The patch of 7,8-dihydroneopterin aldolase that this binder covers is mostly one stretch of helix, flanked by loops, with an acidic side chain near its middle. The binder is a nanobody, a single antibody domain that reaches its target mainly through three loops, CDR1, CDR2 and CDR3. Both chains are numbered straight along the sequences shown.

The target, 7,8-dihydroneopterin aldolase: MSGVADRIALTGLRARGFHGVFPEERRDGQDFVTDVVVHLDVAPAAATDDLSLTVNYAEVAGAVLEVVTGEPVDLIETVAERIARSVLDSQPVAAAVDVTVHKPGAPIEADFADVAVTVSRSRP
The starting nanobody: QVQLVESGGGLVQAGGSLRLSCAASGRTDIIFPTGWFRQAPGKEREFVAAIGSYLGSAYYADSVKGRFTISRDNAKNTVYLQMNSLKPEDTAVYYCAATGLGVSLRFPEDAAYWGQGTQVTVSS

This is the structural model for those sequences.
């Protein structure tokens, strides 16, 4: 559990990917939507108005896009895990991250709005 | 606004290796998702490998996994394809391709920029 109370959120980042176990998912693709919540202490950045002391939103968005549009994997758990690790590796001010990956087009023969996974990771 | 130039093709015996280069010029202040496609005589252009912009993560067609490695040198604005354990079926014209941020480079229609191609011939 992180000792920080502040958070920065990147919400609703949509990109097309080919993740999934079914051939039609690997062939046709579908939209994935990602939410990232980074846990940090924003006070140092706010006190000095210093971009280097906070999360670089563009880098986080780039990492999300690269994972979602990259090598297909079977599970959205894997997608979320890779995004979480990428954020912690690239954003030194981050104490922890929550990554939610939504797969609203999941090929389930049922009437539903969404399928999503959330992973929470902190520095070891 | 981006020009891609391939080099490194040639004739090689089966089991041998080649390294292809794709040098980017023009607007090189943005690093685009970049990869390789190939086209054998009488066949359609097919995906080989791609490397992402932000993380530099790589992914490969199943037919080349374990034998080919894609990498990037940002200082030279160059993407490489190291091709090991070459087989006669790897014989093709190899094309460098690049696409927009947030786009999967998986099918020929995904590419925004193409190189001219470099011939690779693998003899038995």
């Amino acid at each position: 559990m992180s000792g920080v109370a502040d958070r920065i959120a990147l919400t609703g980042l949509r990109a097309r990917g080919f993740h999934g176990v079914f051939p039609e998912e690997r062939r046709d693709g579908q939209d994935f939507v990602t939410d990232v919540v980074v846990h940090l202490d924003v006070a140092p950045a706010a006190a000095t108005d210093d971009l280097s002391l906070t999360v670089n939103y563009a880098e986080v968005a780039g990492a999300v896009l690269e994972v979602v549009t990259g090598e297909p994997v079977d599970l959205i758990e894997t997608v979320a895990e890779r995004i979480a690790r990428s954020v912690l590796d690239s954003q030194p001010v981050a104490a922890a991250v929550d990554v939610t990956v939504h797969k609203p087009g999941a090929p389930i023969e049922a009437d539903f709005a969404d399928v999503a996974v959330t992973v929470s990771r902190s520095r070891p | 606004q981006v020009q891609l130039v391939e080099s490194g093709g040639g004739l090689v015996q089966a089991g041998g290796s080649l390294r292809l280069s794709c040098a980017a010029s023009g607007r090189t202040d943005i690093i685009f998702p970049t990869g390789w496609f190939r086209q054998a005589p009488g066949k359609e252009r097919e995906f080989v490998a791609a490397i992402g912009s932000y993380l530099g993560s790589a992914y490969y067609a199943d037919s080349v996994k374990g034998r080919f490695t894609i990498s990037r040198d940002n200082a030279k604005n160059t993407v490489y394809l190291q091709m090991n354990s070459l087989k006669p079926e790897d014989t093709a014209v190899y094309y460098c391709a690049a696409t927009g941020l947030g786009v999967s480079l998986r099918f020929p229609e995904d590419a925004a920029y193409w190189g001219q191609g470099t011939q690779v011939t693998v003899s038995s």

At the outset, CDR2 lies along the target's helix. The backbones of the binder's S53, Y54, L55, G56 and S57 all hydrogen-bond to the target's E66, and the S57 side chain bonds to it too. L55 nestles against the target's A63, E66 and S86, while Y54 covers G62. Nearby, the binder's Y59 rests on the target's G70 and E71, and K65 forms a salt bridge with E71. From CDR3, the S104 side chain hydrogen-bonds to the backbone of the target's R16 and T69, and R106 and F107 lean on F18. Everything here is computed: the structures are predictions, and a model's score of the interface, not a laboratory assay, decides each verdict.

Round 1 tries G56M/S57D/R106S, and it is predicted to be a large loss for binding. In the working design, G56 and S57 hold the target's E66, and R106 touches F18. With the mutations, the model no longer settles on a reliable placement for any of the three. One plausible factor is that D57 brings a negative charge close to E66, which is also negative. The three changes come together, so none can be blamed alone, and the starting design remains the working design.

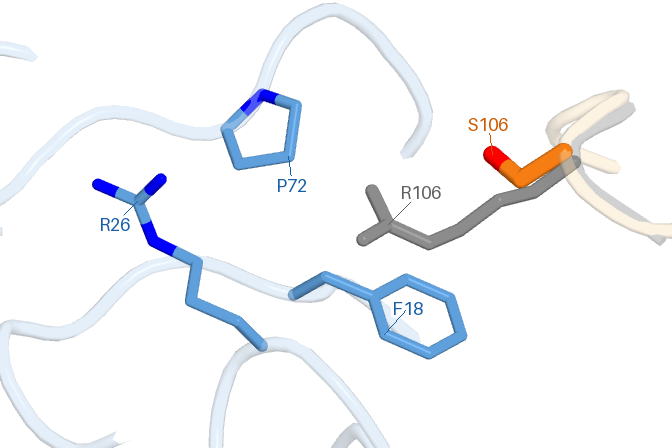
R106S in the binder, with the target's F18, R26 and P72; the old side chain is gray, the new one orange and the target's residues blue. Only one of the repeated predictions is pictured each time, with dashes for its possible hydrogen bonds; the discussion ignores those that don't recur across predictions.

Round 2 goes back to the starting design and changes one residue. In the event of S104I, affinity for the target will probably decrease, and by a lot. S104 uses its side chain to hydrogen-bond to the backbone of the target's R16 and T69, and it also touches F18. I104 instead lies against E66, T69 and G70, with its own backbone bonding to T69. The new contacts do not seem to compensate, perhaps because isoleucine's side chain is nonpolar and cannot hydrogen-bond. The mutation is dropped.

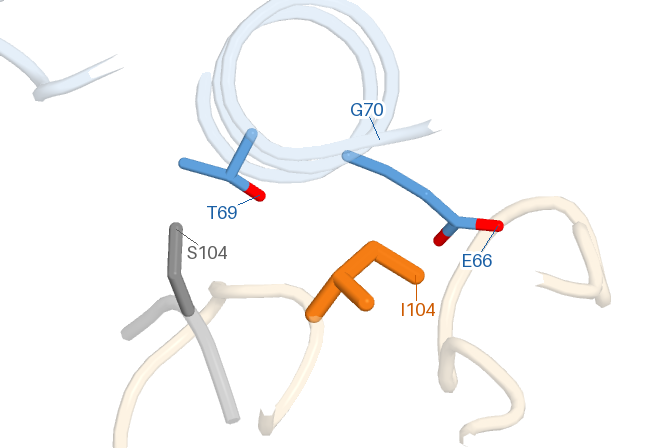
S104I in the binder, with the target's E66, T69 and G70.

Round 3 moves to the edge of CDR2. With Y59R, the overall complex is predicted to be about as tightly bound as before. Y59 lies against the target's G70 and E71, and R59 does the same. Arginine gives up the aromatic ring but brings a positive charge near the acidic E71, which may balance the exchange. Elsewhere, S104 loses its bond to R16, with no clear cost overall. With no gain to keep, the working design still carries Y59.

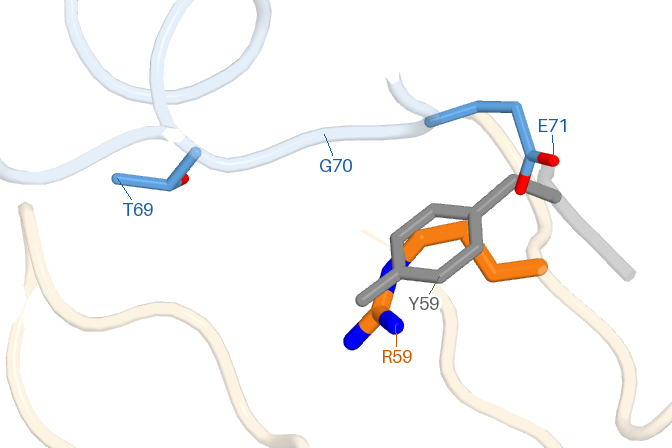
Y59R in the binder, with the target's T69, G70 and E71.

Round 4 returns to the residues that face E66. What is modeled in this case is G56S/S57A/F107L, and it appears to impair binding to the target severely. G56 and S57 start out bonded to E66, and F107 starts out against F18; afterward none of the three has a trustworthy position. A57 lacks the hydroxyl that S57 uses to bond with E66, which probably contributes. How much each mutation costs cannot be separated, and the starting design stands.

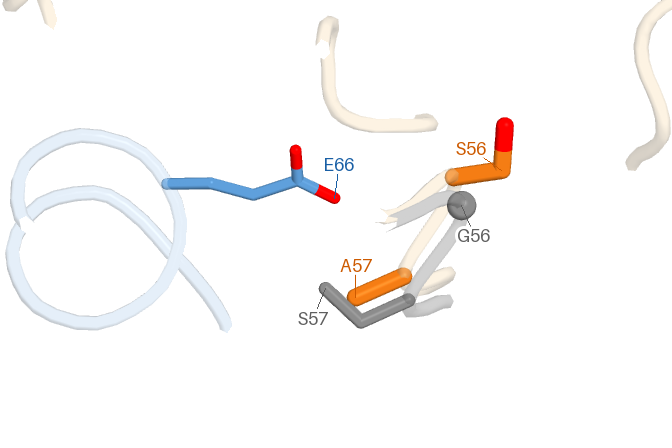
S57A and G56S in the binder, with the target's E66.

Round 5 is L55I/G100L/R106P, and with it the predicted affinity of the binder for the target stays about where it was. I55 keeps everything L55 had: contact with the target's A63, E66 and S86, and the backbone bond to E66. That is reasonable, since the two side chains are similar in size and both greasy. Residue 100 has no lasting contact with the target before or after. P106 loses R106's touch on F18, while Y59 gains contact with P72. The set is not carried forward.

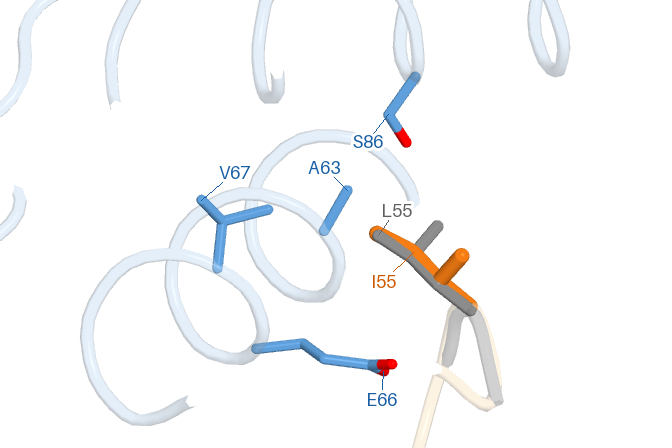
L55I in the binder, with the target's A63, E66, V67 and S86.

Round 6 changes a single CDR2 residue. Here is the call for S53H: binding is predicted to be up, by a clear margin. The backbone bond from residue 53 to the target's E66 is the same with either side chain. What changes lies nearby: S57 now also presses against E66, and L101 in CDR3 reaches the target's L65. Histidine is larger than serine and may help settle the neighboring loops, though the contacts do not show this directly. S53H joins the working design, and later rounds build on it.

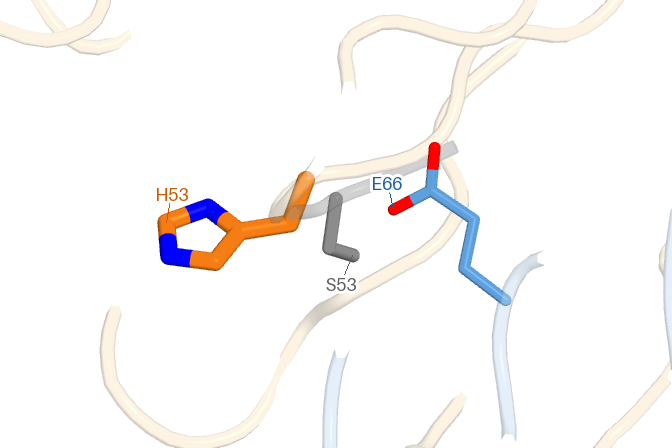
S53H in the binder, with the target's E66.

Round 7 revisits position 59, now with H53 in place. Y59K is predicted to be a large loss for binding. Yet Y59 touches the target's E71 in the working design, and K59 touches it as well. Lysine is positively charged, as arginine is, so charge cannot explain why this mutation fares so much worse than Y59R did. The listed contacts leave the drop unexplained. Y59 stays.

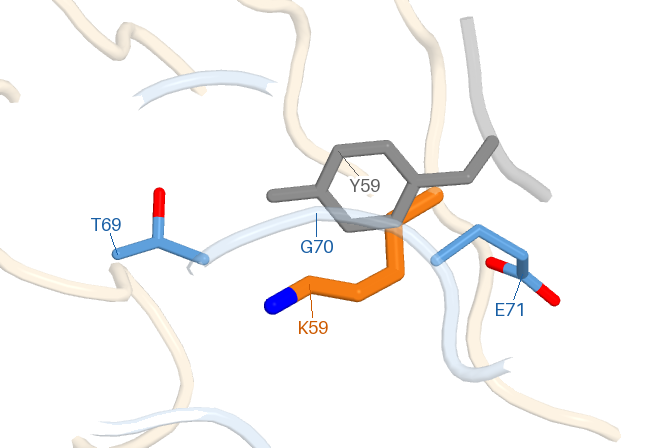
Y59K in the binder, with the target's T69, G70 and E71.

Round 8 tests a CDR3 residue that has no lasting contact with the target. In the event of T99S, affinity for the target will probably decrease, by a plain but not dramatic amount. S99 makes no lasting contact either, so nothing at the interface accounts for the result. Serine lacks threonine's methyl group, and an indirect effect on the shape of the loop is possible, but that is only a guess. The working design keeps T99.

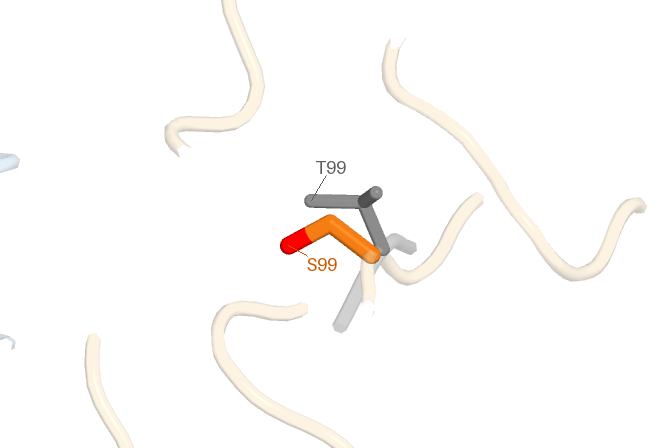
T99S in the binder, with no target residue close enough to be drawn.

Round 9 combines CDR2 and CDR3. With G56R/G102R/V103Q, the overall complex is predicted to be much more loosely bound. G56 gives up a backbone bond to E66, while G102 and V103 begin with only glancing contact, G102 with the target's A15, L65 and T69, and V103 with T69. None of the replacements has a dependable modeled position. Swapping two glycines for long arginines probably crowds a close-fitting surface. The combination is set aside, with no way to share out the damage.

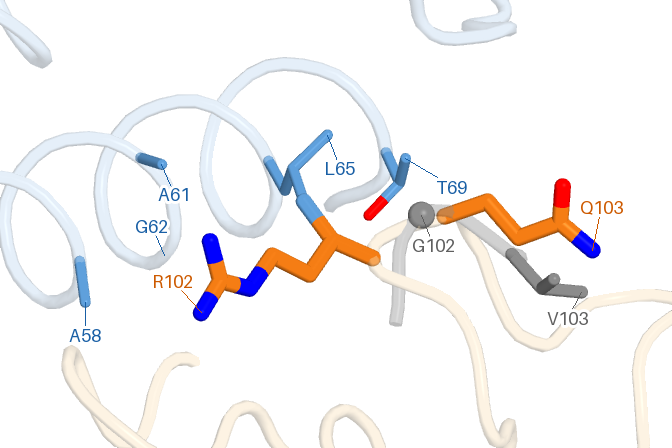
G102R and V103Q in the binder, with the target's A58, A61, G62, L65 and T69.

Round 10 reaches L55 again. What is modeled in this case is L55T/A58T/T99P, and it appears to impair binding to the target badly. L55 begins against A63, E66 and S86, A58 only grazes E71, and T99 touches nothing for long. Afterward, the model is unsure where all three belong. Threonine is smaller and more polar than leucine, so it likely fills the space beside A63 less well. The other two mutations may also matter, and the working design is unchanged.

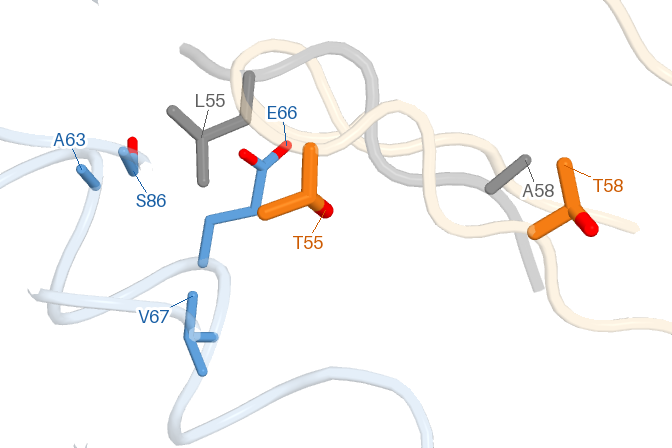
L55T and A58T in the binder, with the target's A63, E66, V67 and S86.

Round 11 is G52L/Y54F/V103S, and with it the predicted affinity of the binder for the target falls sharply. G52 sits lightly beside the target's E66, Y54 lies on E59 and G62 while its backbone bonds to E66, and V103 brushes T69. Their replacements cannot be placed with confidence. Leucine is far bulkier than glycine, and residue 52 may have little room beside E66. Still, the three mutations are not tested apart, and all are discarded.

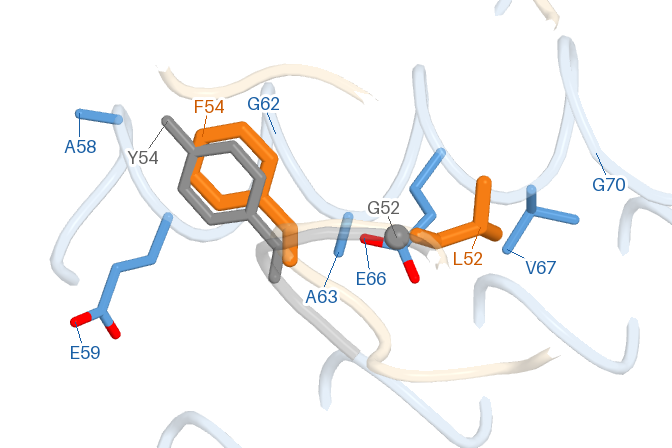
Y54F and G52L in the binder, with the target's A58, E59, G62, A63, E66, V67 and G70.

Round 12 keeps to similar ground. Here is the call for G52N/V103N/R106V: binding is predicted to be down, and far down. In the working design, R106 does more than touch F18: its side chain also hydrogen-bonds to the backbone of the target's R26. Valine cannot make that bond, which may be part of the cost. None of the three new residues has a clear modeled position, so their separate effects stay unknown. The S53H design remains the one to beat.

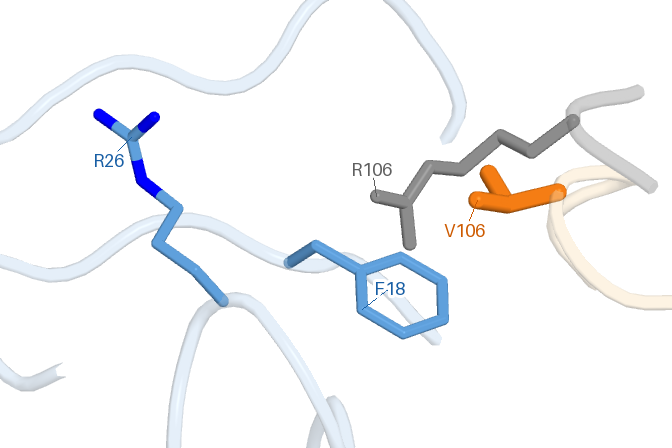
R106V in the binder, with the target's F18 and R26.

Round 13 brings in CDR1. P33R/A58T/G100L is predicted to be a clear gain for binding. P33 has no lasting contact with the target, whereas the R33 side chain hydrogen-bonds to the backbone of E66 and T69 and to the side chain of T69. Its neighbor F32 now meets L65 and E66. T58 grazes E71 much as A58 did, and L100 remains out of contact. Arginine's long, polar side chain is the likeliest contributor, though the three mutations arrive together. All three enter the working design, alongside H53.

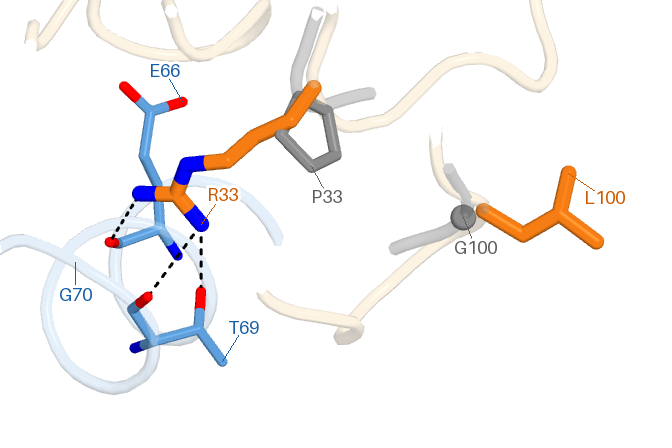
P33R and G100L in the binder, with the target's E66, T69 and G70.

Round 14 changes one CDR3 residue in this new background. In the event of V103I, affinity for the target will probably stay put, near enough. V103 has no steady contact with the target here, and neither does I103. Both side chains are nonpolar and differ little in size, which fits the flat result. The working design keeps V103.

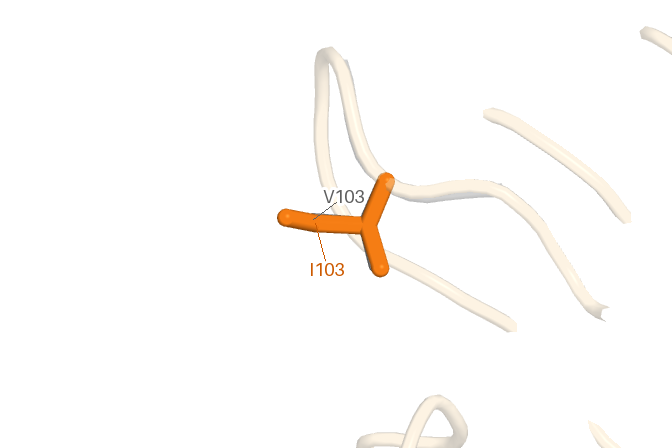
V103I in the binder, with no target residue close enough to be drawn.

Round 15 alters three CDR2 residues. With Y54R/S57N/Y59V, the overall complex is predicted to be much more loosely bound, even though many contacts survive. R54 still covers G62 and keeps its backbone bond to E66, and V59 touches both G70 and E71. N57 also keeps its backbone bond to E66, but its side chain only rests against E66 where S57's bonded to it. That lost bond may contribute, but two aromatic rings disappear as well, so the cause stays open. The mutations are rejected.

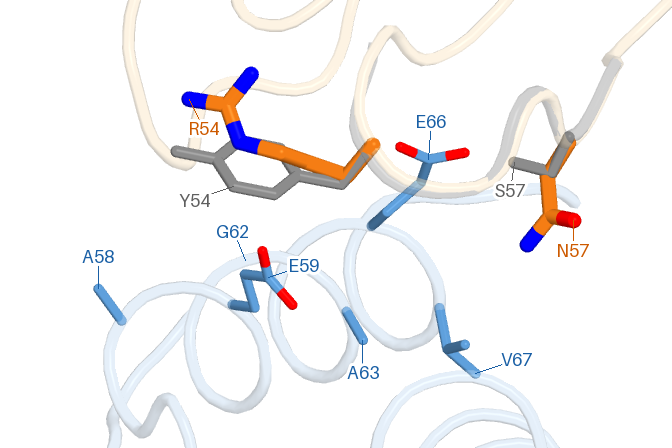
Y54R and S57N in the binder, with the target's A58, E59, G62, A63, E66 and V67.

Round 16 looks at position 33 alone. What is modeled in this case is R33T, and it appears to impair binding to the target, by a plain margin. R33's hydrogen bonds to E66 and T69 vanish, and T33 makes no lasting contact. F32 picks up T69, which does not seem to make up the difference. Threonine is much shorter than arginine and probably cannot reach the same partners. This supports a useful role for R33, which stays.

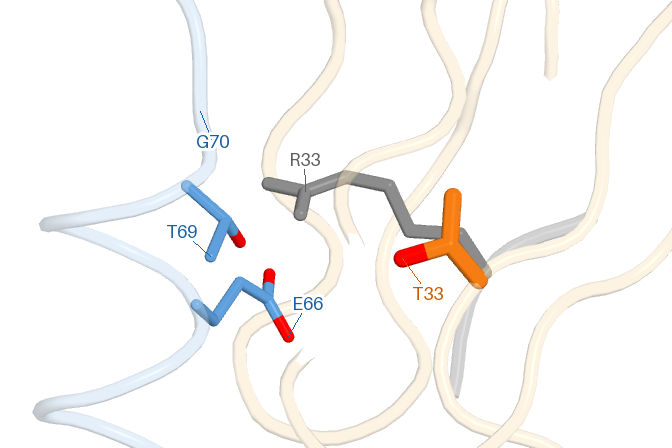
R33T in the binder, with the target's E66, T69 and G70.

Round 17 stays in CDR1 with I31L, and the predicted affinity of the binder for the target stays roughly where it was. Neither I31 nor L31 has a lasting contact with the target. One greasy side chain replaces another of the same size, away from the contacts that matter, so a flat result is unsurprising. I31 is kept.

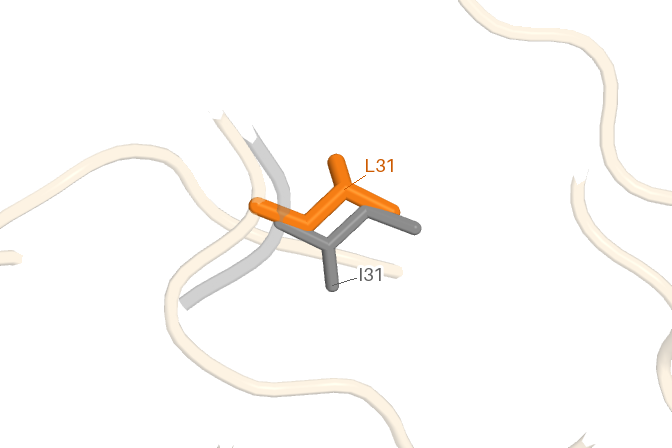
I31L in the binder, with no target residue close enough to be drawn.

Round 18 combines CDR2 and CDR3 again. Here is the call for H53R/L55T/T99P: binding is predicted to be down, by a large margin. R53 keeps the backbone bond to E66. T55 gains a side-chain bond to E66 but loses L55's contact with A63 and S86, perhaps because it is smaller and less greasy. S57 loses both its bonds to E66, and R33 loses its bond to the backbone of T69. The contacts suggest a disturbed CDR2, without showing which mutation disturbs it. The working design holds.

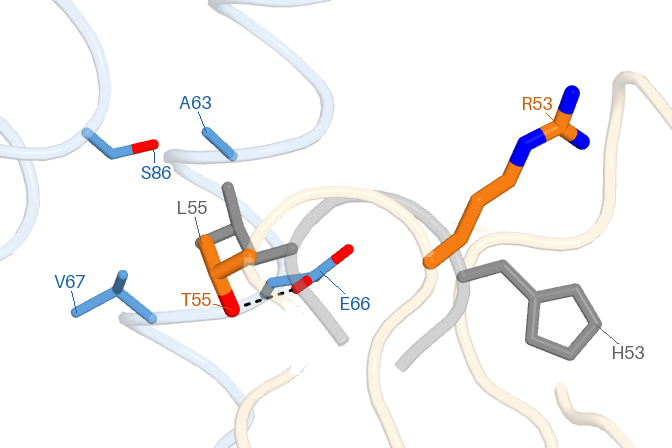
L55T and H53R in the binder, with the target's A63, E66, V67 and S86.

The best design overall is therefore the one from round 13, carrying P33R, S53H, A58T and G100L. It is predicted to bind far better than the starting nanobody.

The best design: QVQLVESGGGLVQAGGSLRLSCAASGRTDIIFRTGWFRQAPGKEREFVAAIGHYLGSTYYADSVKGRFTISRDNAKNTVYLQMNSLKPEDTAVYYCAATLLGVSLRFPEDAAYWGQGTQVTVSS

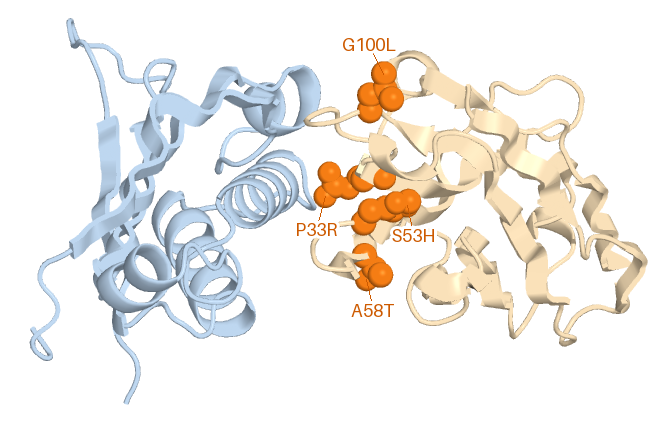
The whole final complex, with the target in pale blue, the binder in pale orange, and the side chains that differ from the start as orange spheres.

What does this target want from a binder? The predictions favor a CDR2 that lies close along the helix and holds E66 through its backbone. Position 57 is best left as serine, whose side chain also bonds to E66; D, A and N all appear in sets that lose badly. Glycine looks safest at 56 and 52, since every larger residue tried there belongs to a losing set. Position 55 calls for a greasy side chain: isoleucine is tolerated, while threonine appears only in losing sets, both times alongside T99P. Histidine at 53 helps when tested alone.

Around T69, the predictions favor polar side chains that can hydrogen-bond: arginine at 33 and serine at 104. Trading S104 for isoleucine is costly by itself, and so, to a lesser degree, is trading R33 for threonine. Tyrosine remains the safe choice at 59, beside E71; arginine matches it in the starting design, but lysine does much worse after S53H, so positive charge alone is no guide. At the F18 end, R106 and F107 make sensible contacts, but the evidence is mixed: R106P sits in a neutral set, and the other changes there come only in losing ones.

Above all, avoid bulk in place of the CDR2 glycines and negative charge facing E66. Be wary, too, of polar residues at 103, where isoleucine is harmless but Q, S and N occur only in losing sets. And do not assume that a residue without contacts is free to change: T99S costs binding in the predictions for reasons the interface does not reveal.